Nanobody variants against a Bacteroidota helix-turn-helix regulator

The target is a helix-turn-helix transcriptional regulator from Bacteroidota, possibly one domain of the full protein. The site is mostly helical, extends onto adjoining strands, and mixes nonpolar side chains with charged ones. The binder is a 122-residue nanobody.

Target sequence: MMKTKVRFENEKLQYSAILMKALAHPLRLKILEFIDLQGVINVNKIYNTLKIEQSVTSQHLKLLRMAGVVKARKEGKFMHYQIDYTILERAERAVNNFLNK

Starting nanobody: EVKLVESGGGLVQPGGSLRLSCAASGFTFSLYQMAWYRQTPGKQRDLVADITPTGDTDYGDSVKGRFTISRDNTKNTVYLQMNSLKPEDTAVYYCTAESVESIDDLNTDPSWGQGTQVTVSS

Predicted complex (target, then binder):
């Protein structure tokens, strides 16, 4: 077993990469910013306000949900989304610590 | 490589319960979205429930409140607890796995198990 200052377990490294890839897309960041302003919001409001096609919006939201960045709940006819701030804050802190050091 | 083996199906009376299991191997289970689908003859496969790597769940309208999906990452197993079973729940139930690692890769077909039969009849 090698001793190092930065050590990643294979599984945690794989998840970290997935999380960073989920956040590394301009459109996904715009969607997240909009959700952050609204709190809990249905998918129709997201794609209508951001002027994104419904299928594209749903695909990006699926990817964000699979990475754990958002949670989905069906309320009435529509899927609603909210940010999982625990996950997002970990990613933000990691990036900030890396860049500010 | 990816291997999914369903079990726990069978014949049950209306109002009864079953617990399906799907044992997974050949991939990093904790990083995959898992789901249960069901199919009756001549119809399309319908989403029953899914669960993300971080535990977020969703359900089909006809099973919400009666079925519960869960996962045990230490056993590489996903479960479907089916309560208050109805004759219309009769179907072949399939376990699926979808990679989160290919998040920007649109070529992400899910892997499918062989299925387990659930029959609800009086």

All structures and binding effects here are computed, and however plausible, none has been measured. Numbering is sequential along each chain and follows no antibody scheme. Initially, CDR1 lies against target E11, Q14 and Y15, CDR2 surrounds target R65, and CDR3 covers a surface including target I18, K21, K62, L63 and M66. Each trial changes the parent, meaning the best nanobody so far, and changes carry forward only where a new parent is named.

In trial 1, L31I is predicted to make little difference to binding. The CDR1 leucine rests against target Q14 and Y15, and isoleucine keeps both while reaching target I18. Binder V100 also picks up target A67. Either nonpolar isomer appears to suit this surface, and the added contacts bring no evident advantage.

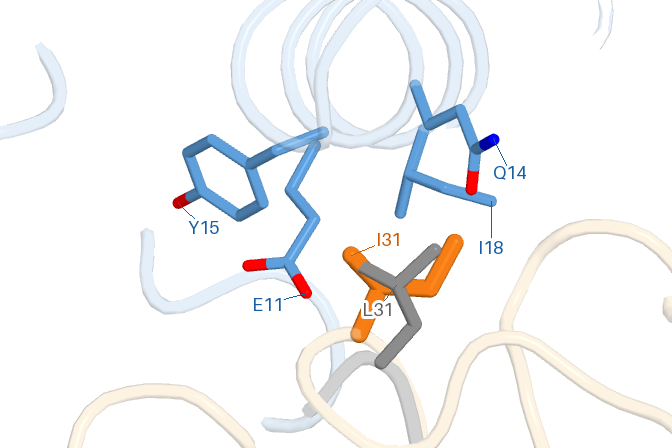
L31I beside target E11, Q14, Y15 and I18, with the old side chain gray, the new one orange and target residues blue. Dashes in these pictures mark polar contacts in a single prediction; the description keeps to bonds found in a majority of the models.

In the Q33W variant of trial 2, the predicted interaction is greatly weakened. The CDR1 glutamine lies against target M66, whereas the tryptophan variant cannot be placed reliably on the target. Aromatic rings often pair well with methionine, so the likelier problem is a lack of room for the rigid indole.

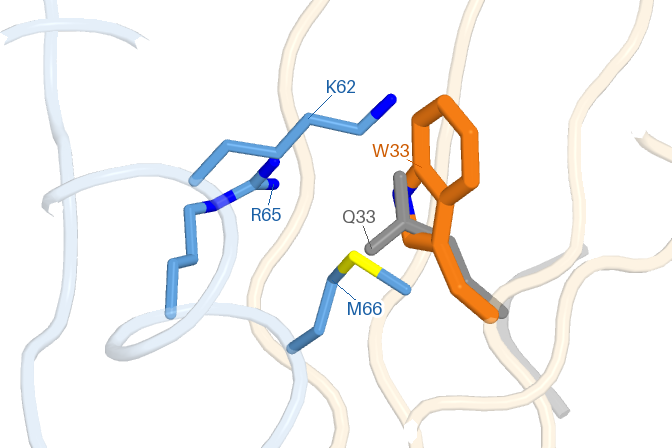
Q33W with target K62, R65 and M66.

For predicted binding, T52L/V100I/I103V in trial 3 is very harmful. In the parent, T52 touches target R65, V100 meets target I18 and M66, and I103 sits against target K21, A22 and L63. The variant has no dependable bound structure. The larger side chains at 52 and 100 may crowd the interface, but the three effects cannot be separated.

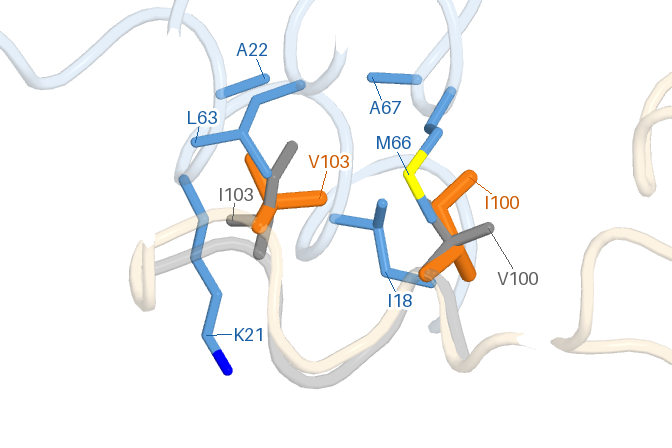
I103V and V100I with target I18, K21, A22, L63, M66 and A67.

Modelling I103L in trial 4 suggests essentially unchanged binding. The CDR3 side chain keeps target A22 and L63 and exchanges target K21 for I18, while binder L106 comes into contact with target L63. This largely nonpolar patch seems to tolerate a different branching pattern at the same volume.

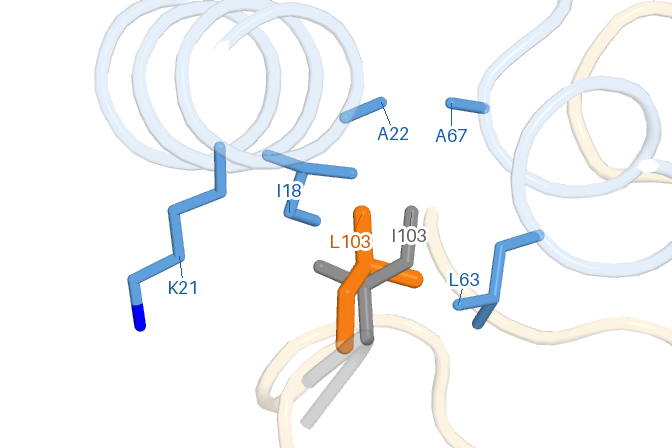
I103L among target I18, K21, A22, L63 and A67.

In trial 5, T52S/E98D moves predicted binding sharply downward. Parent T52 leans on target R65, and parent E98 forms a salt bridge with target K62 while touching target M66. Each change keeps the functional group but removes a carbon, and the variant's placement becomes uncertain. Aspartate may fall short of the lysine, or the threonine methyl may be missed.

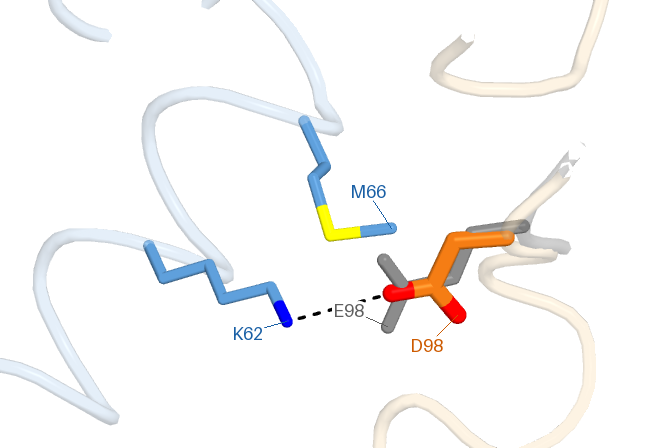
E98D near target K62 and M66.

With T28Q/S30K/T57N in place in trial 6, the binder is expected to underperform the parent. Binder position 28 trades contact with target E11 for a hydrogen bond to target Q14, and K30 replaces the serine's hydrogen bond to target E11 with packing and a salt bridge. Position 57 only grazes target R65 and A72 in either form. These contacts look reasonable and do not explain the decline.

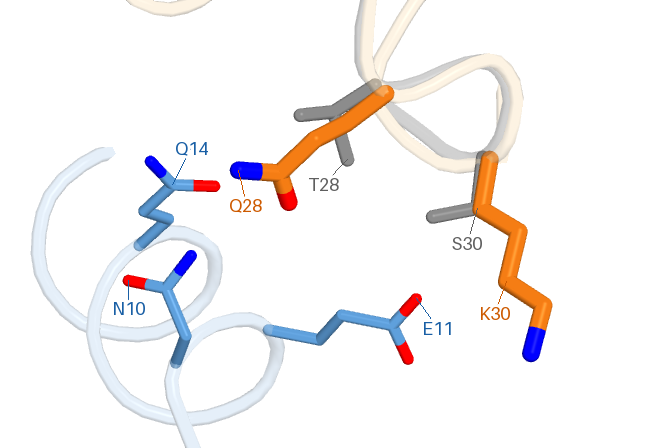
T28Q and S30K with target N10, E11 and Q14.

In trial 7, D50G is a large predicted loss for binding. The CDR2 aspartate forms a salt bridge with target R65, and with glycine no convincing complex emerges. Removing the carboxylate probably leaves the arginine less well compensated, and glycine may also loosen the backbone.

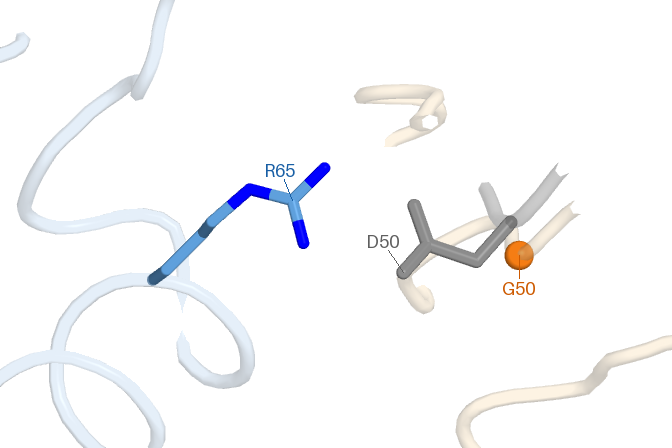
D50G next to target R65.

In the L31G/D56L/E101R variant of trial 8, the modelled interaction is much weaker. Parent D56 engages target R65 through a salt bridge and a backbone hydrogen bond, touches target K71, and hydrogen-bonds to the backbone of target A72. A leucine side chain cannot supply such polar interactions. Glycine also removes the side chain facing target Q14 and Y15, and arginine puts positive charge near target K21. Any of these could contribute, and the variant's own contacts are unresolved.

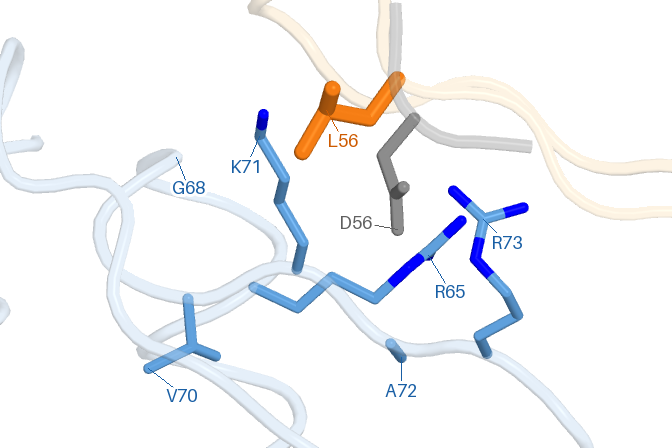
D56L with target R65, G68, V70, K71, A72 and R73.

For computed binding, D56F alone in trial 9 is very harmful. The nanobody again lacks a well-defined position on the target, and this time a single change is responsible. Phenylalanine is bulky and uncharged, which likely makes it a poor substitute for a carboxylate that links target R65 and the A72 backbone.

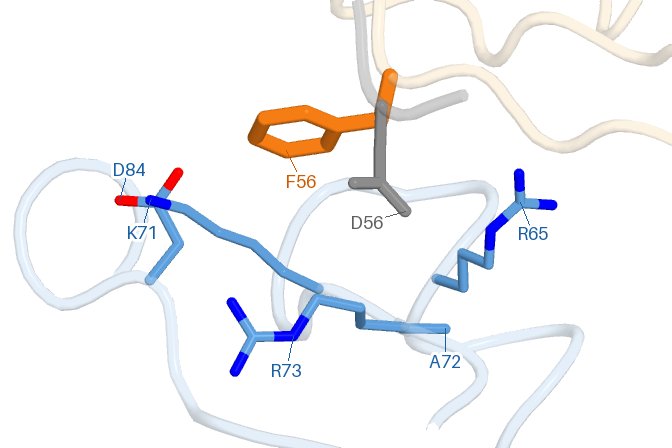
D56F with target R65, K71, A72, R73 and D84.

Modelling V100P/D105N in trial 10 suggests better binding, and this variant becomes the parent. Proline keeps the valine's contact with target I18 but not with target M66, and neither residue at binder position 105 contacts the target consistently. Binder Q33 also leaves target M66, and binder E101 leaves target I18. Lost contacts do not explain a gain. Proline may restrict CDR3 to a useful shape, although this trial cannot separate that from removing the charge at 105.

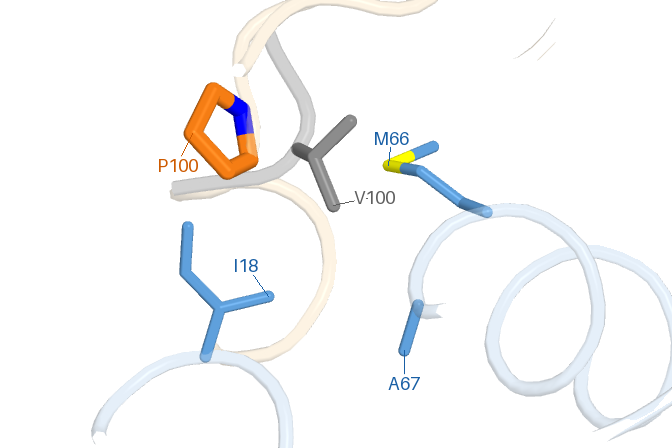
V100P beside target I18, M66 and A67.

In trial 11, D50Y/T52V/T54V sends predicted binding steeply downward. Parent D50 and T52 both meet target R65, while T54 lies against target Y15 and G68. The variant gives no trustworthy arrangement. Loss of the salt bridge at 50 is a plausible cause, as with D50G, but the tyrosine's bulk and the missing threonine hydroxyls may add to it.

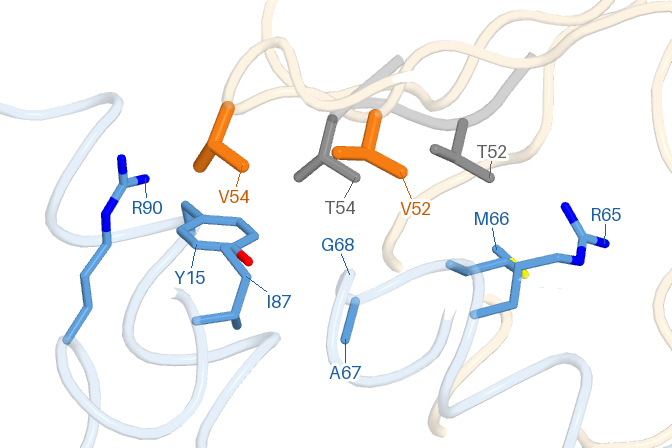
T54V and T52V amid target residues including Y15, R65, M66 and G68.

With D56E/L106I in place in trial 12, the binder is predicted to fall behind the parent. Glutamate still touches target K71 but loses the aspartate's bonds to target R65 and A72. In CDR3, L106 contacts target Q59 and L63, whereas isoleucine only brushes Q59. The lost bonds suggest that length matters at 56 as well as charge, though either change could account for the decline.

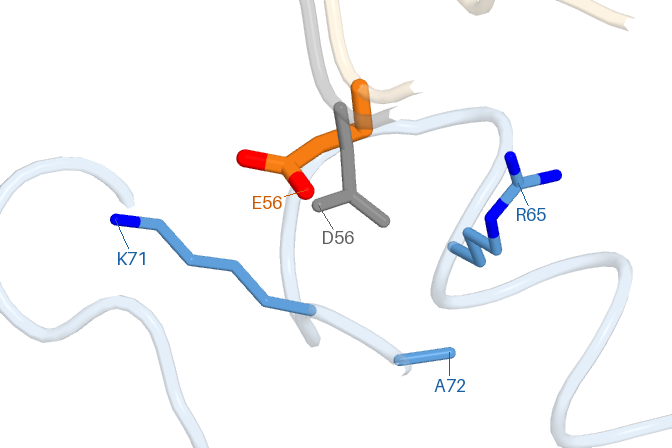
D56E with target R65, K71 and A72.

In trial 13, P53L is a predicted gain for binding and gives the new parent. The CDR2 proline hardly reaches target M66, whereas leucine settles against target Y15 and A67. The longer nonpolar side chain probably covers hydrophobic surface that proline leaves unused.

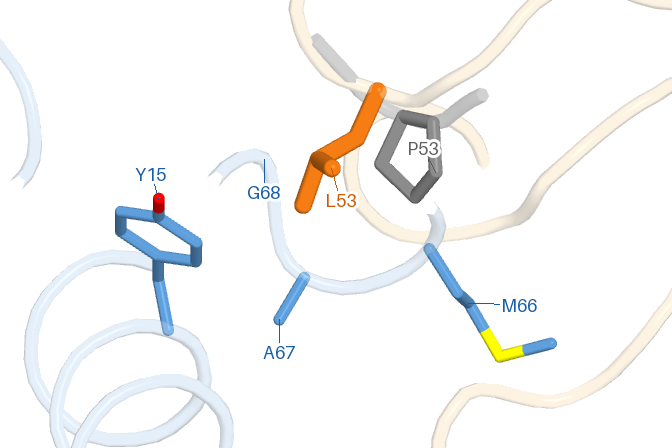
P53L near target Y15, M66, A67 and G68.

In the D56W/S102Y variant of trial 14, the computed interaction is greatly weakened. Tryptophan retains only the contact with target K71, giving up the bonds to target R65 and A72, and tyrosine loses the serine's contact with target M66. Binder D104 switches its salt bridge from target K21 to R28. The result agrees with the other replacements of D56, although S102Y may share the responsibility.

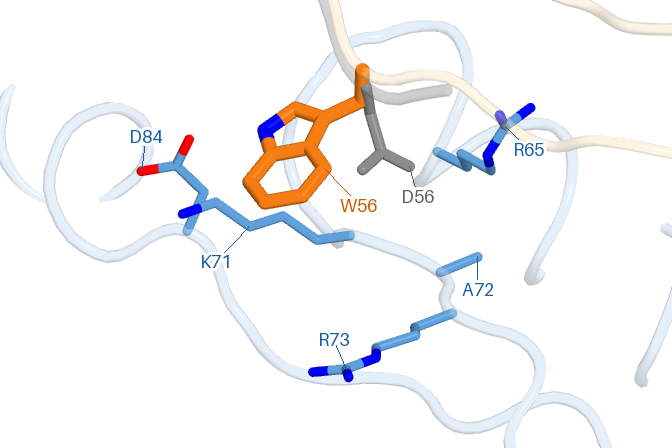
D56W with target R65, K71, A72, R73 and D84.

For predicted binding, D50P in trial 15 is highly detrimental. The salt bridge to target R65 gives way to a glancing contact. Binder D56 also loses its backbone hydrogen bond to that arginine, and binder S102 leaves target M66. Proline may distort the backbone, but the missing carboxylate is what glycine, tyrosine and proline have in common here.

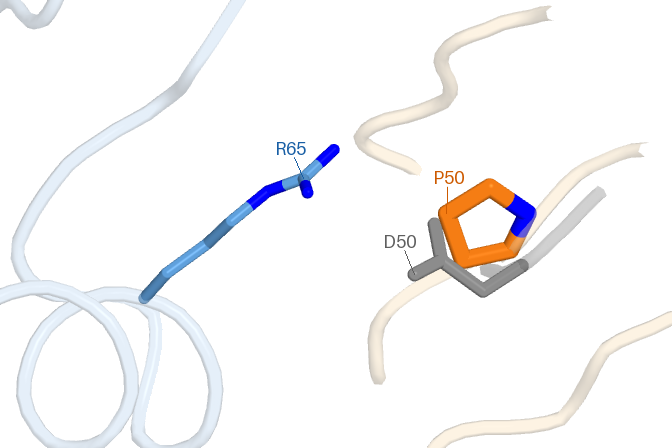
D50P next to target R65.

Modelling L53P/E101L in trial 16 suggests much poorer binding. Returning to proline gives up the contacts with target Y15 and A67. Binder L101 gains packing against target I18 and a backbone hydrogen bond to target K21, where the parent's glutamate has no stable contact, but binder S102 loses target M66. Trial 13 implicates the reversion, and the larger effect here hints that E101L carries a cost too.

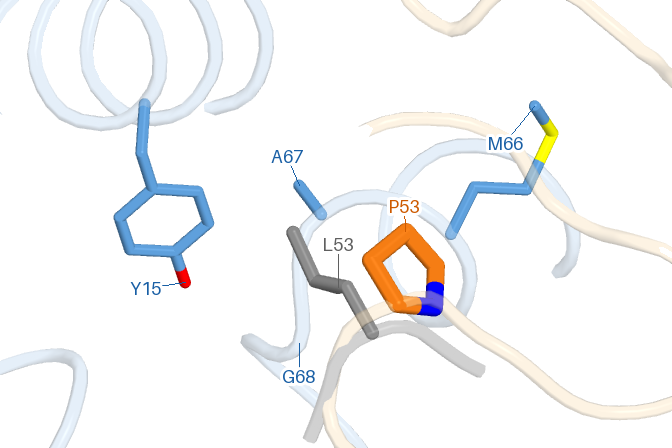
L53P near target Y15, M66, A67 and G68.

In trial 17, P100V shifts predicted binding downward. Valine touches target M66 as well as I18, and binder T54 gains target G68. However, binder S102 leaves target M66, and framework K64 loses its hydrogen bond to the backbone of target K74. Because binder N105 is retained, this comparison isolates a benefit of proline, plausibly through loop shape and the seating of the nanobody.

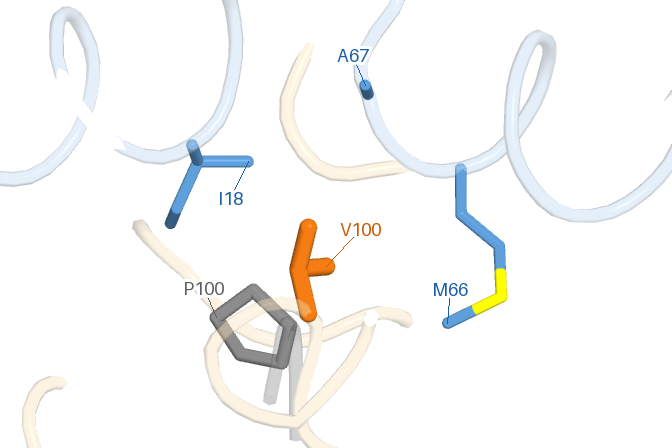
P100V beside target I18, M66 and A67.

With S102D/I103V/L106G in place in trial 18, the binder is predicted to outperform the parent, and all three changes are kept. Where I103 lies against target K21, A22 and L63, V103 meets target K62, L63 and M66 and makes a backbone hydrogen bond to target Q59. Binder position 102 releases target M66, position 106 releases target Q59 and L63, and D104 leaves target K21. Binder Q33 and T52 now touch target M66, and L53 moves from target A67 to I18. The pattern suggests that CDR3 resettles, perhaps helped by glycine's flexibility, but no single change can be credited.

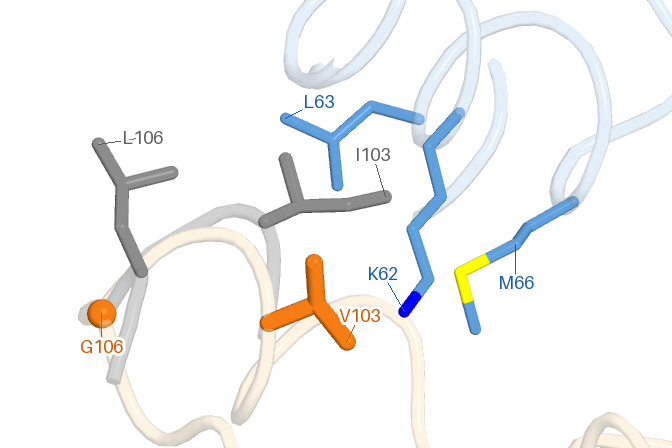
I103V and L106G with target K62, L63 and M66, the old binder superimposed on the new pose.

The trial 18 variant ranks highest in the series and is predicted to bind far better than the start, with a confidently modelled interface. It carries P53L/V100P/S102D/I103V/D105N/L106G.

Final nanobody: EVKLVESGGGLVQPGGSLRLSCAASGFTFSLYQMAWYRQTPGKQRDLVADITLTGDTDYGDSVKGRFTISRDNTKNTVYLQMNSLKPEDTAVYYCTAESPEDVDNGNTDPSWGQGTQVTVSS

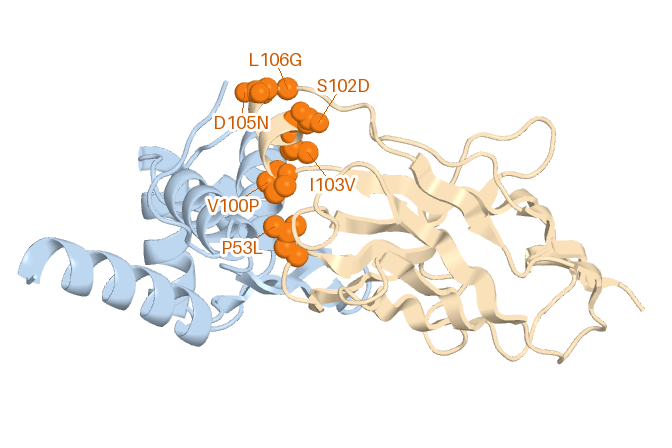
The whole final complex, with the target pale blue, the binder pale orange and side chains that differ from the start as orange spheres.

Against this target, the predictions favor short acidic side chains in CDR2. Binder D50 and D56 both pair with target R65, and in the final complex D56 also engages target R73 and the A72 backbone. Every variant that replaces either aspartate ranks lower, including one with glutamate at 56. Binder E98 and D61 add salt bridges to target K62 and K74, respectively, although neither is tested alone.

On the nonpolar surface formed by target Y15, I18, L63 and M66, the predictions favor moderate aliphatic side chains on the binder: leucine or isoleucine at 31, leucine at 53 and proline at 100. Position 103 accepts isoleucine or leucine, and valine is favored in combination with D102 and G106. The predictions argue against tryptophan at 33, bulky hydrophobic residues at 56 and loss of the carboxylate at 50. They also caution against judging a change by added contacts alone, since the shape of CDR3 appears to matter as well.